Swapping residues in a minibinder against PTS glucose transporter subunit IIABC

The target is PTS glucose transporter subunit IIABC from Eubacteriales, possibly a single domain of it: MFGLFKKTETLNASVSGKVIPITEVEDEVFSQKMMGDGYAIRPKDGVIYAPADGVVTQAFKTKHAVVFHTGGGIDLLIHVGLDTVELKGDGMTLHVSDGQKMKAGEPLITADFDYIKEQGKKTDVIVVLMNPDKINNFDVTYGEIAANEPVCKIKLK

The starting minibinder is: DERERRLFIKFVRLLAEVPLGVSAYERAVKYISPEQVSYLESYPEFTREEAEYVARELRKARRRR

All structures and outcomes here are computed predictions, and none has been checked by experiment.

Problem: What happens when the binder's first helix takes two swaps, arginine 3 to glycine and phenylalanine 11 to methionine? Arg3 forms a salt bridge with the target's Glu28, and Phe11 rests on its Val29, Met34 and Met35.

Solution: The mutant ranks far below the starting design, and the model cannot place it reliably. Losing the charge pair, the aromatic ring or both could be responsible.

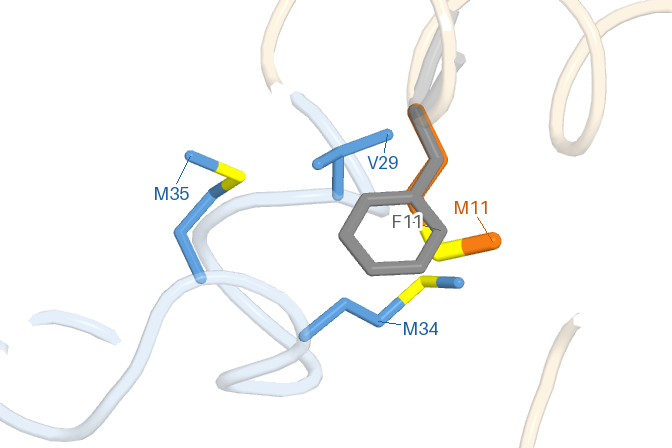
Phenylalanine 11 to methionine beside Val29, Met34 and Met35, with the old side chain gray, the new one orange and target residues blue. Here and below, any dashes link polar atoms that lie close in one sampled model; the description keeps to bonds found in a majority of the models.

Problem: How does the binder fare with phenylalanine 11 to tryptophan and proline 19 to glutamine? Phe11 covers the target's Val29, Met34 and Met35, while Pro19, in the loop after the first helix, meets its Gln58 and Val67.

Solution: It comes out far behind in the prediction, with no dependable binding position. Tryptophan may be too bulky, or the loop may need proline's rigidity; this pair cannot tell us which.

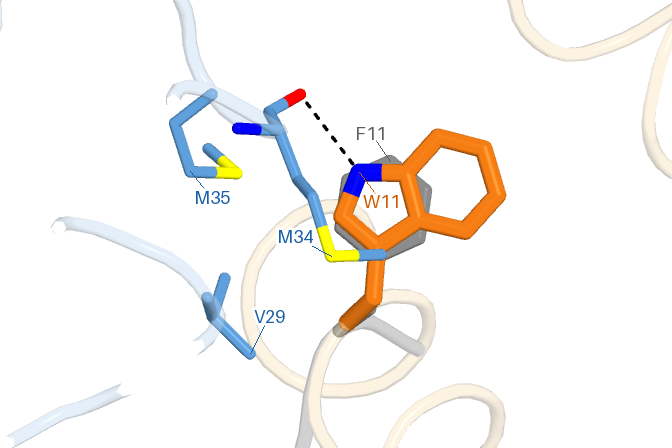
Phenylalanine 11 to tryptophan, with the target's Val29, Met34 and Met35.

Problem: What does phenylalanine 11 to leucine do alone, replacing the ring that lies against the target's Val29, Met34 and Met35?

Solution: The mutant ranks lower. Leu11 keeps Val29 and Met34 but misses Met35. The binder's Val18 and Leu20 gain contacts, while Leu14 loses the target's Val29 and Pro19 loses Val67. In this setting the smaller side chain seems to cover the hydrophobic patch less well.

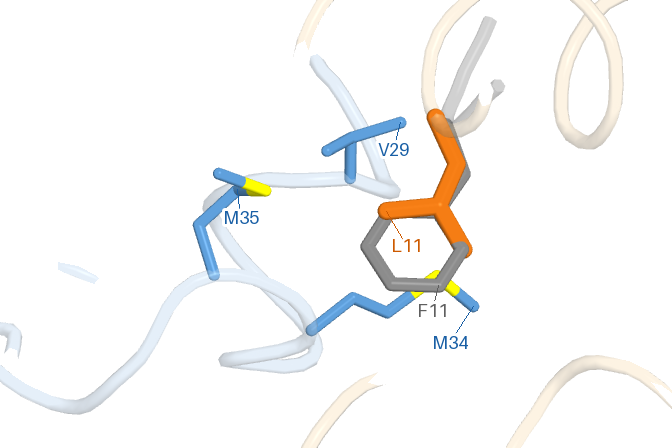
Phenylalanine 11 to leucine, with the target's Val29, Met34 and Met35.

Problem: What follows from arginine 27 to glutamine in the binder's second helix, where Arg27 leans on the target's Met35, Gly36 and Pro132?

Solution: The prediction hardly moves, and Arg27 stays. Gln27 only grazes that surface, and Pro19 loses the target's Val67. New contacts may compensate: the binder's Leu15 reaches Met35, Val18 reaches Phe60, and Ser23 hydrogen-bonds to Asp75.

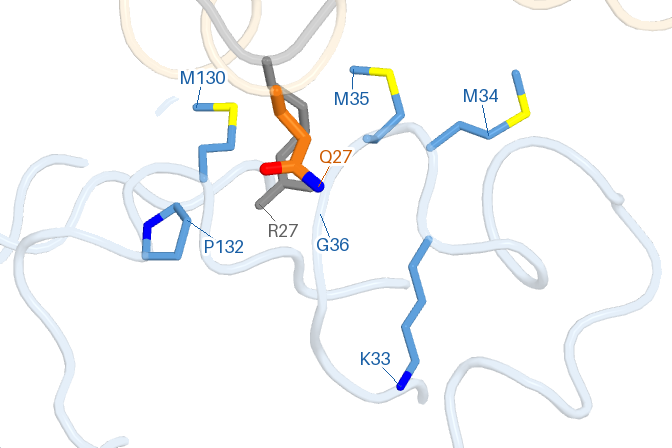
Arginine 27 to glutamine, near the target's Met35, Gly36 and Pro132.

Problem: The binder's loop residue Val18 only brushes the target's Met35, Phe60 and Met130. What is the effect of valine 18 to phenylalanine?

Solution: This swap is expected to hurt. Phe18 settles against the target's Met35, Val67 and Leu77, while neighboring Pro19 loses Val67. The large ring may crowd the loop, offsetting its added hydrophobic contact.

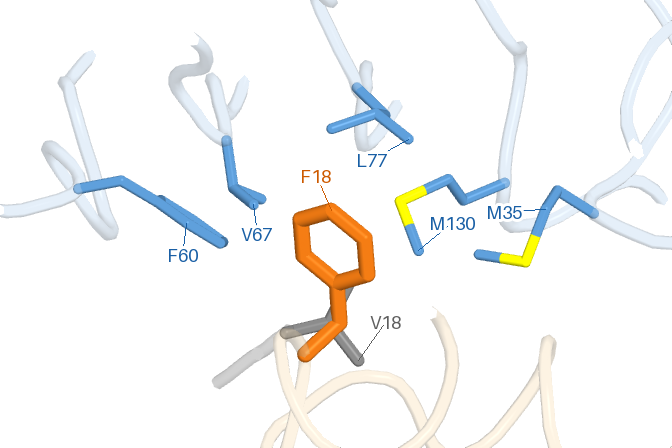
Valine 18 to phenylalanine, among the target's Met35, Phe60, Val67, Leu77 and Met130.

Problem: Glu17, late in the binder's first helix, lies against the target's Phe60. How does glutamate 17 to phenylalanine compare?

Solution: It ranks about level and is not kept. Phe17 also meets Phe60. The binder's Arg27 gains a hydrogen bond to the target's Met35 backbone, while Pro19 loses Gln58. An aromatic partner for Phe60 apparently offers no net advantage.

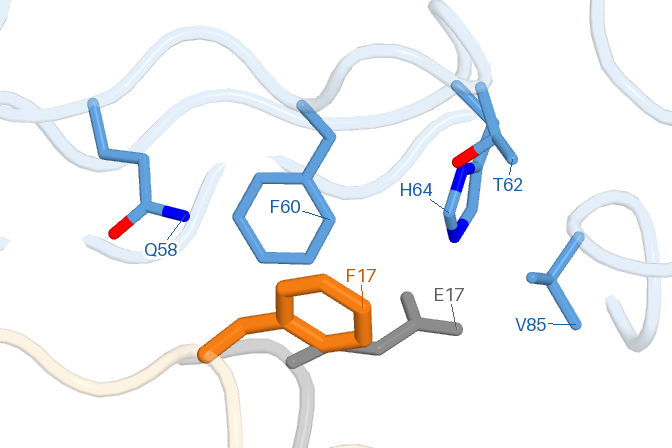
Glutamate 17 to phenylalanine, near the target's Gln58, Phe60 and Val85.

Problem: What about leucine 7 to tryptophan, where the binder's first helix touches the target's Glu28, Val29 and Met34?

Solution: The mutant comes out ahead in the prediction and becomes the best design so far. Trp7 lies on Glu28 and Met34. Both it and Leu14 give up Val29, but the binder's Arg27 gains hydrogen bonds to the target's backbone at Met35 and Met130. The broad ring may seat the binder more favorably.

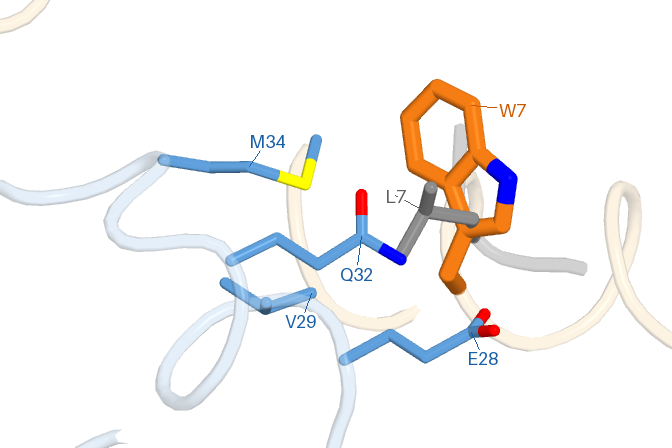
Leucine 7 to tryptophan, with the target's Glu28, Val29, Gln32 and Met34.

Problem: With Trp7 in place, the binder's Glu17 touches the target's Phe60 and makes a backbone hydrogen bond with Gln58. What does glutamate 17 to arginine do?

Solution: It ranks lower than the best design so far. Arg17 makes the same contacts despite its opposite charge, so they leave the drop unexplained.

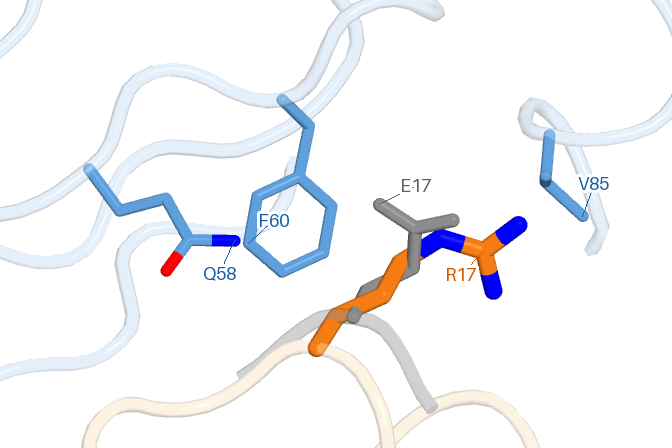
Glutamate 17 to arginine, with the target's Gln58, Phe60 and Val85.

Problem: How do phenylalanine 11 to tyrosine and glutamate 17 to tryptophan work together? Phe11 sits on the target's Val29, Met34 and Met35, and Glu17 engages its Gln58 and Phe60.

Solution: The pair falls behind in the prediction. Tyr11 keeps its partners and adds a hydrogen bond to the Met34 backbone. Trp17 spreads over Gln58, Phe60 and Lys61 but lacks the backbone hydrogen bond with Gln58. That loss or a hydroxyl on a greasy patch might be the cost, though neither swap is isolated.

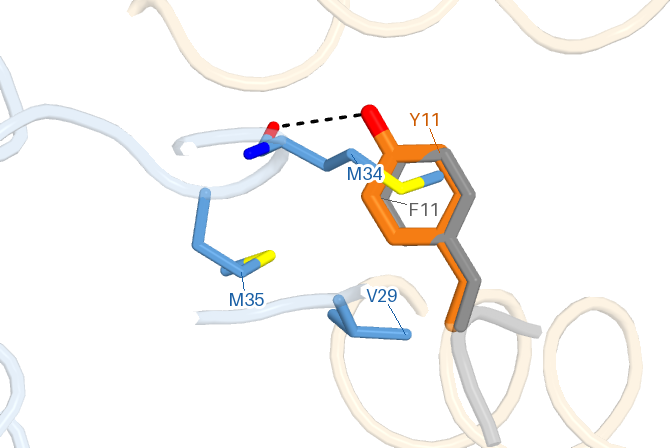
Phenylalanine 11 to tyrosine, with the target's Val29, Met34 and Met35.

Problem: How does phenylalanine 11 to leucine fare in the binder carrying Trp7? Phe11 still contacts the target's Val29, Met34 and Met35.

Solution: Now it ranks higher, and this mutant becomes the best design so far. Leu11 holds on to the whole patch, including the Met35 it missed before. Bulky Trp7, one helical turn away, may be better matched by a smaller neighbor. The same swap can have opposite effects in different backgrounds.

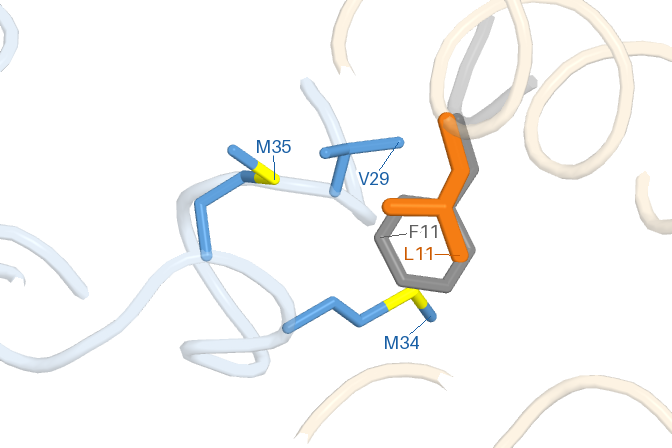
Phenylalanine 11 to leucine, beside the target's Val29, Met34 and Met35.

Problem: What comes of leucine 14 to methionine with serine 23 to glycine? Leu14, in the binder's first helix, presses on the target's Phe30 and Met35, and the loop's Ser23 skims its Met130.

Solution: The ranking is essentially unchanged, so neither swap is kept. Met14 retains both partners and adds Val29, Gly23 makes no lasting contact, and the binder's Leu11 loses Met35. Gains and losses may cancel.

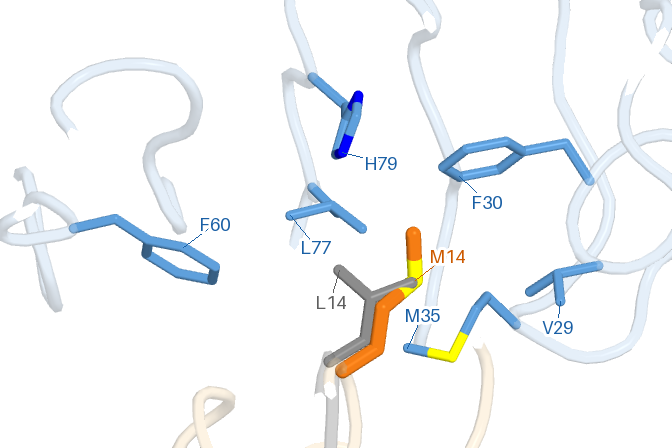
Leucine 14 to methionine, near the target's Val29, Phe30 and Met35.

Problem: And if glutamate 17 to arginine accompanies serine 23 to glycine? In the best design so far, Glu17 touches the target's Phe60, and Ser23 lightly meets its Met130.

Solution: Together they are expected to help, and both are carried forward. Arg17 keeps Phe60 and makes a backbone hydrogen bond with Gln58, while Gly23 has no consistent partner. Glycine may let the loop relax, but neither swap can take the credit: Arg17 alone ranks lower in the earlier Phe11 background, and Gly23 with Met14 makes no difference.

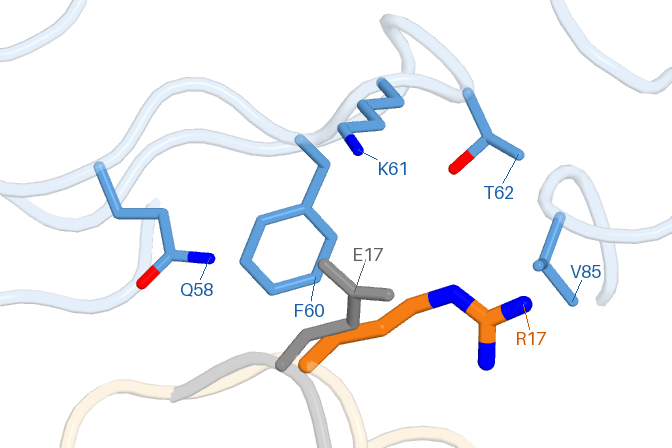
Glutamate 17 to arginine, near the target's Gln58, Phe60 and Lys61.

Problem: What is the result of leucine 14 to alanine, trimming the binder side chain that meets the target's Phe30 and Met35?

Solution: The mutant drops far behind, and the model finds no trustworthy arrangement for the complex. Alanine probably leaves a gap that leucine or methionine can fill, which suggests position 14 is a hydrophobic anchor.

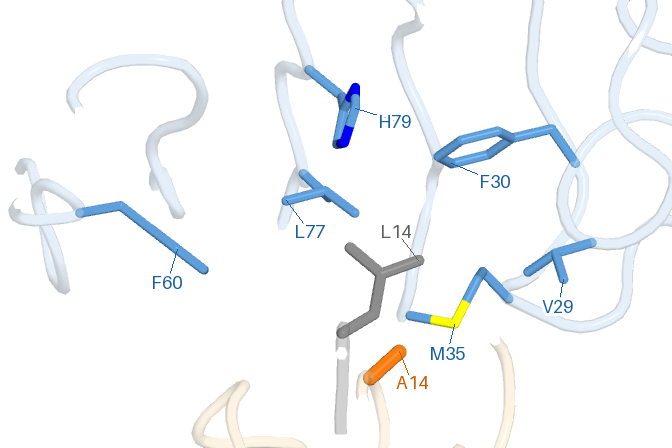
Leucine 14 to alanine, near the target's Val29, Phe30 and Met35.

Problem: Ala24, in the binder's second helix, has only glancing contact with the target's Met35 and Met130. What does alanine 24 to valine change?

Solution: It ranks lower, although Val24 makes fuller contact with both methionines. Space may be tight here, and branched valine is also less suited to a helix than alanine.

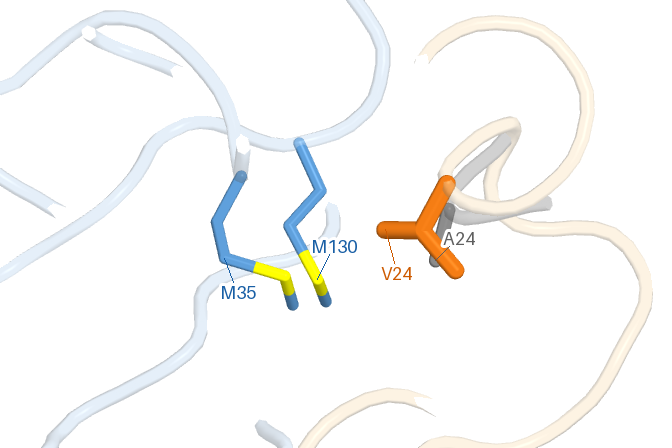
Alanine 24 to valine, with the target's Met35 and Met130.

Problem: How does the binder respond to leucine 11 to lysine, at its contact with the target's Val29, Met34 and Met35?

Solution: The swap is expected to hurt badly, and the binder's placement becomes uncertain. The likely cause is a charge forced against a nonpolar patch.

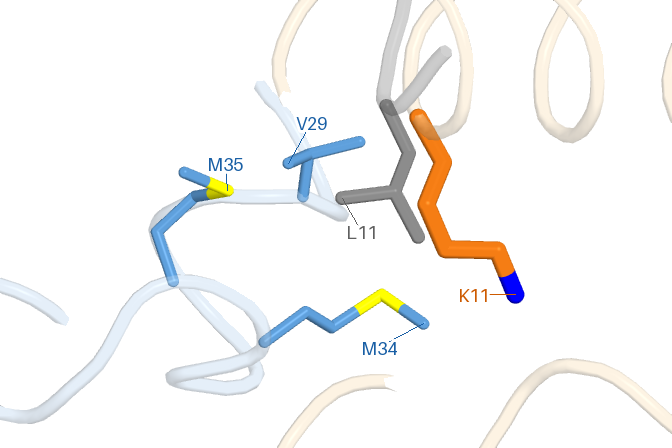
Leucine 11 to lysine, with the target's Val29, Met34 and Met35.

Problem: What does alanine 24 to glutamine do where the binder just reaches the target's Met35 and Met130?

Solution: This mutant comes out behind. Gln24 only brushes Met35, and the binder's Arg13 loses a salt bridge with the target's Glu86. Since nonpolar valine and polar glutamine both rank lower, small size seems to be what suits this spot.

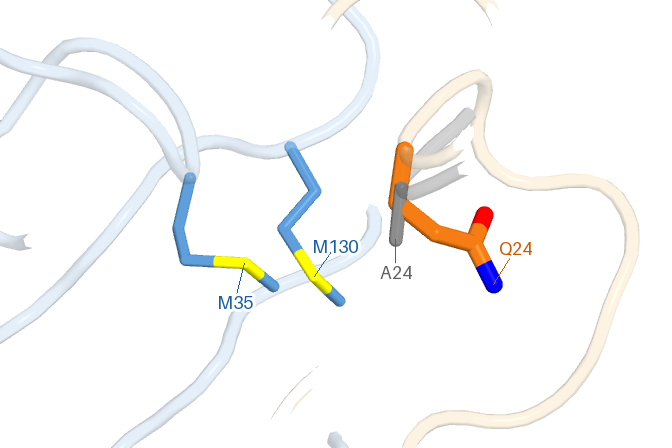
Alanine 24 to glutamine, with the target's Met35 and Met130.

Problem: What happens with proline 19 to glutamine alone, where the binder's loop rests on the target's Gln58 and Val67?

Solution: It ranks far lower. Gln19 trades those contacts for a backbone hydrogen bond with Gln58, and the binder shifts on the target. Proline probably both shapes the loop and supplies a compact nonpolar surface. This swap may also account for the earlier drop alongside Trp11.

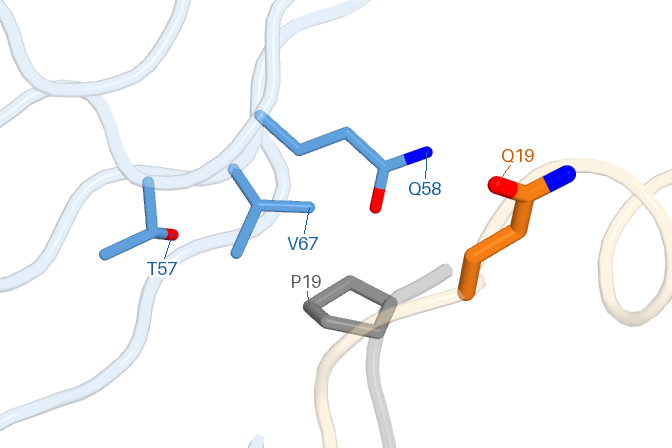
Proline 19 to glutamine, with the target's Thr57, Gln58 and Val67.

Problem: The binder's Val18 now lies against the target's Phe60 and Met130. How does valine 18 to isoleucine compare?

Solution: The two rank about equally, and Val18 stays. Ile18 contacts the target's Leu77 instead, Pro19 gains Thr57, and Leu11 loses Met35. A small increase in size seems to redistribute contacts without net benefit.

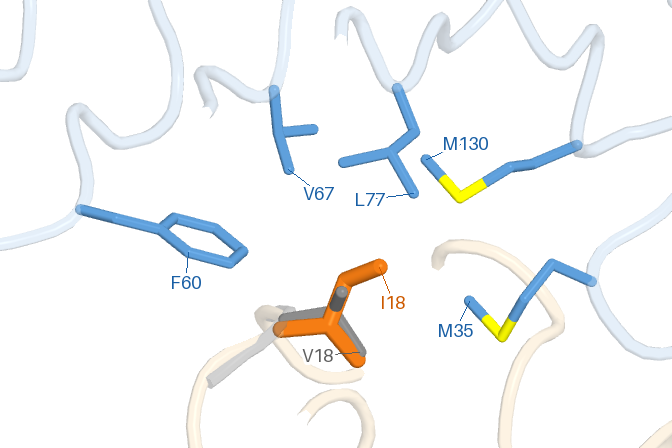
Valine 18 to isoleucine, near the target's Phe60, Leu77 and Met130.

The best design overall carries leucine 7 to tryptophan, phenylalanine 11 to leucine, glutamate 17 to arginine and serine 23 to glycine. It ranks far above the start, with a confidently predicted interface. Its sequence is: DERERRWFIKLVRLLARVPLGVGAYERAVKYISPEQVSYLESYPEFTREEAEYVARELRKARRRR

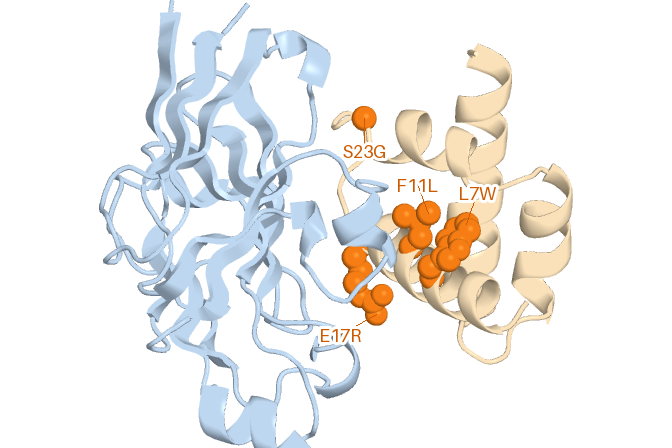
The whole final complex, with the target pale blue, the binder pale orange and side chains that differ from the start as orange spheres.

The predictions favor a hydrophobic face on the binder's first helix, covering the target's Val29, Phe30, Met34 and Met35. That means a broad tryptophan at position 7, leucine at 11 once that tryptophan is present, and a sizable nonpolar residue at 14. In the loop they favor proline at 19, against the target's Gln58 and Val67, and valine or isoleucine at 18. Arg17, beside the target's Gln58 and Phe60, is favored in combination with Gly23, and position 24 does best as alanine.

Around this core, the modelled binder pairs Arg3 with the target's Glu28, Lys10 with Asp27 and Asp83, and Arg13 with Glu86, though none of these salt bridges is tested alone. The binder's Val22, Arg27 and Tyr31 complete the interface, with glutamine tolerated at 27. The predictions disfavor lysine at 11, a cavity at 14, phenylalanine at 18, glutamine at 19 and added bulk at 24, even where the replacement makes new contacts.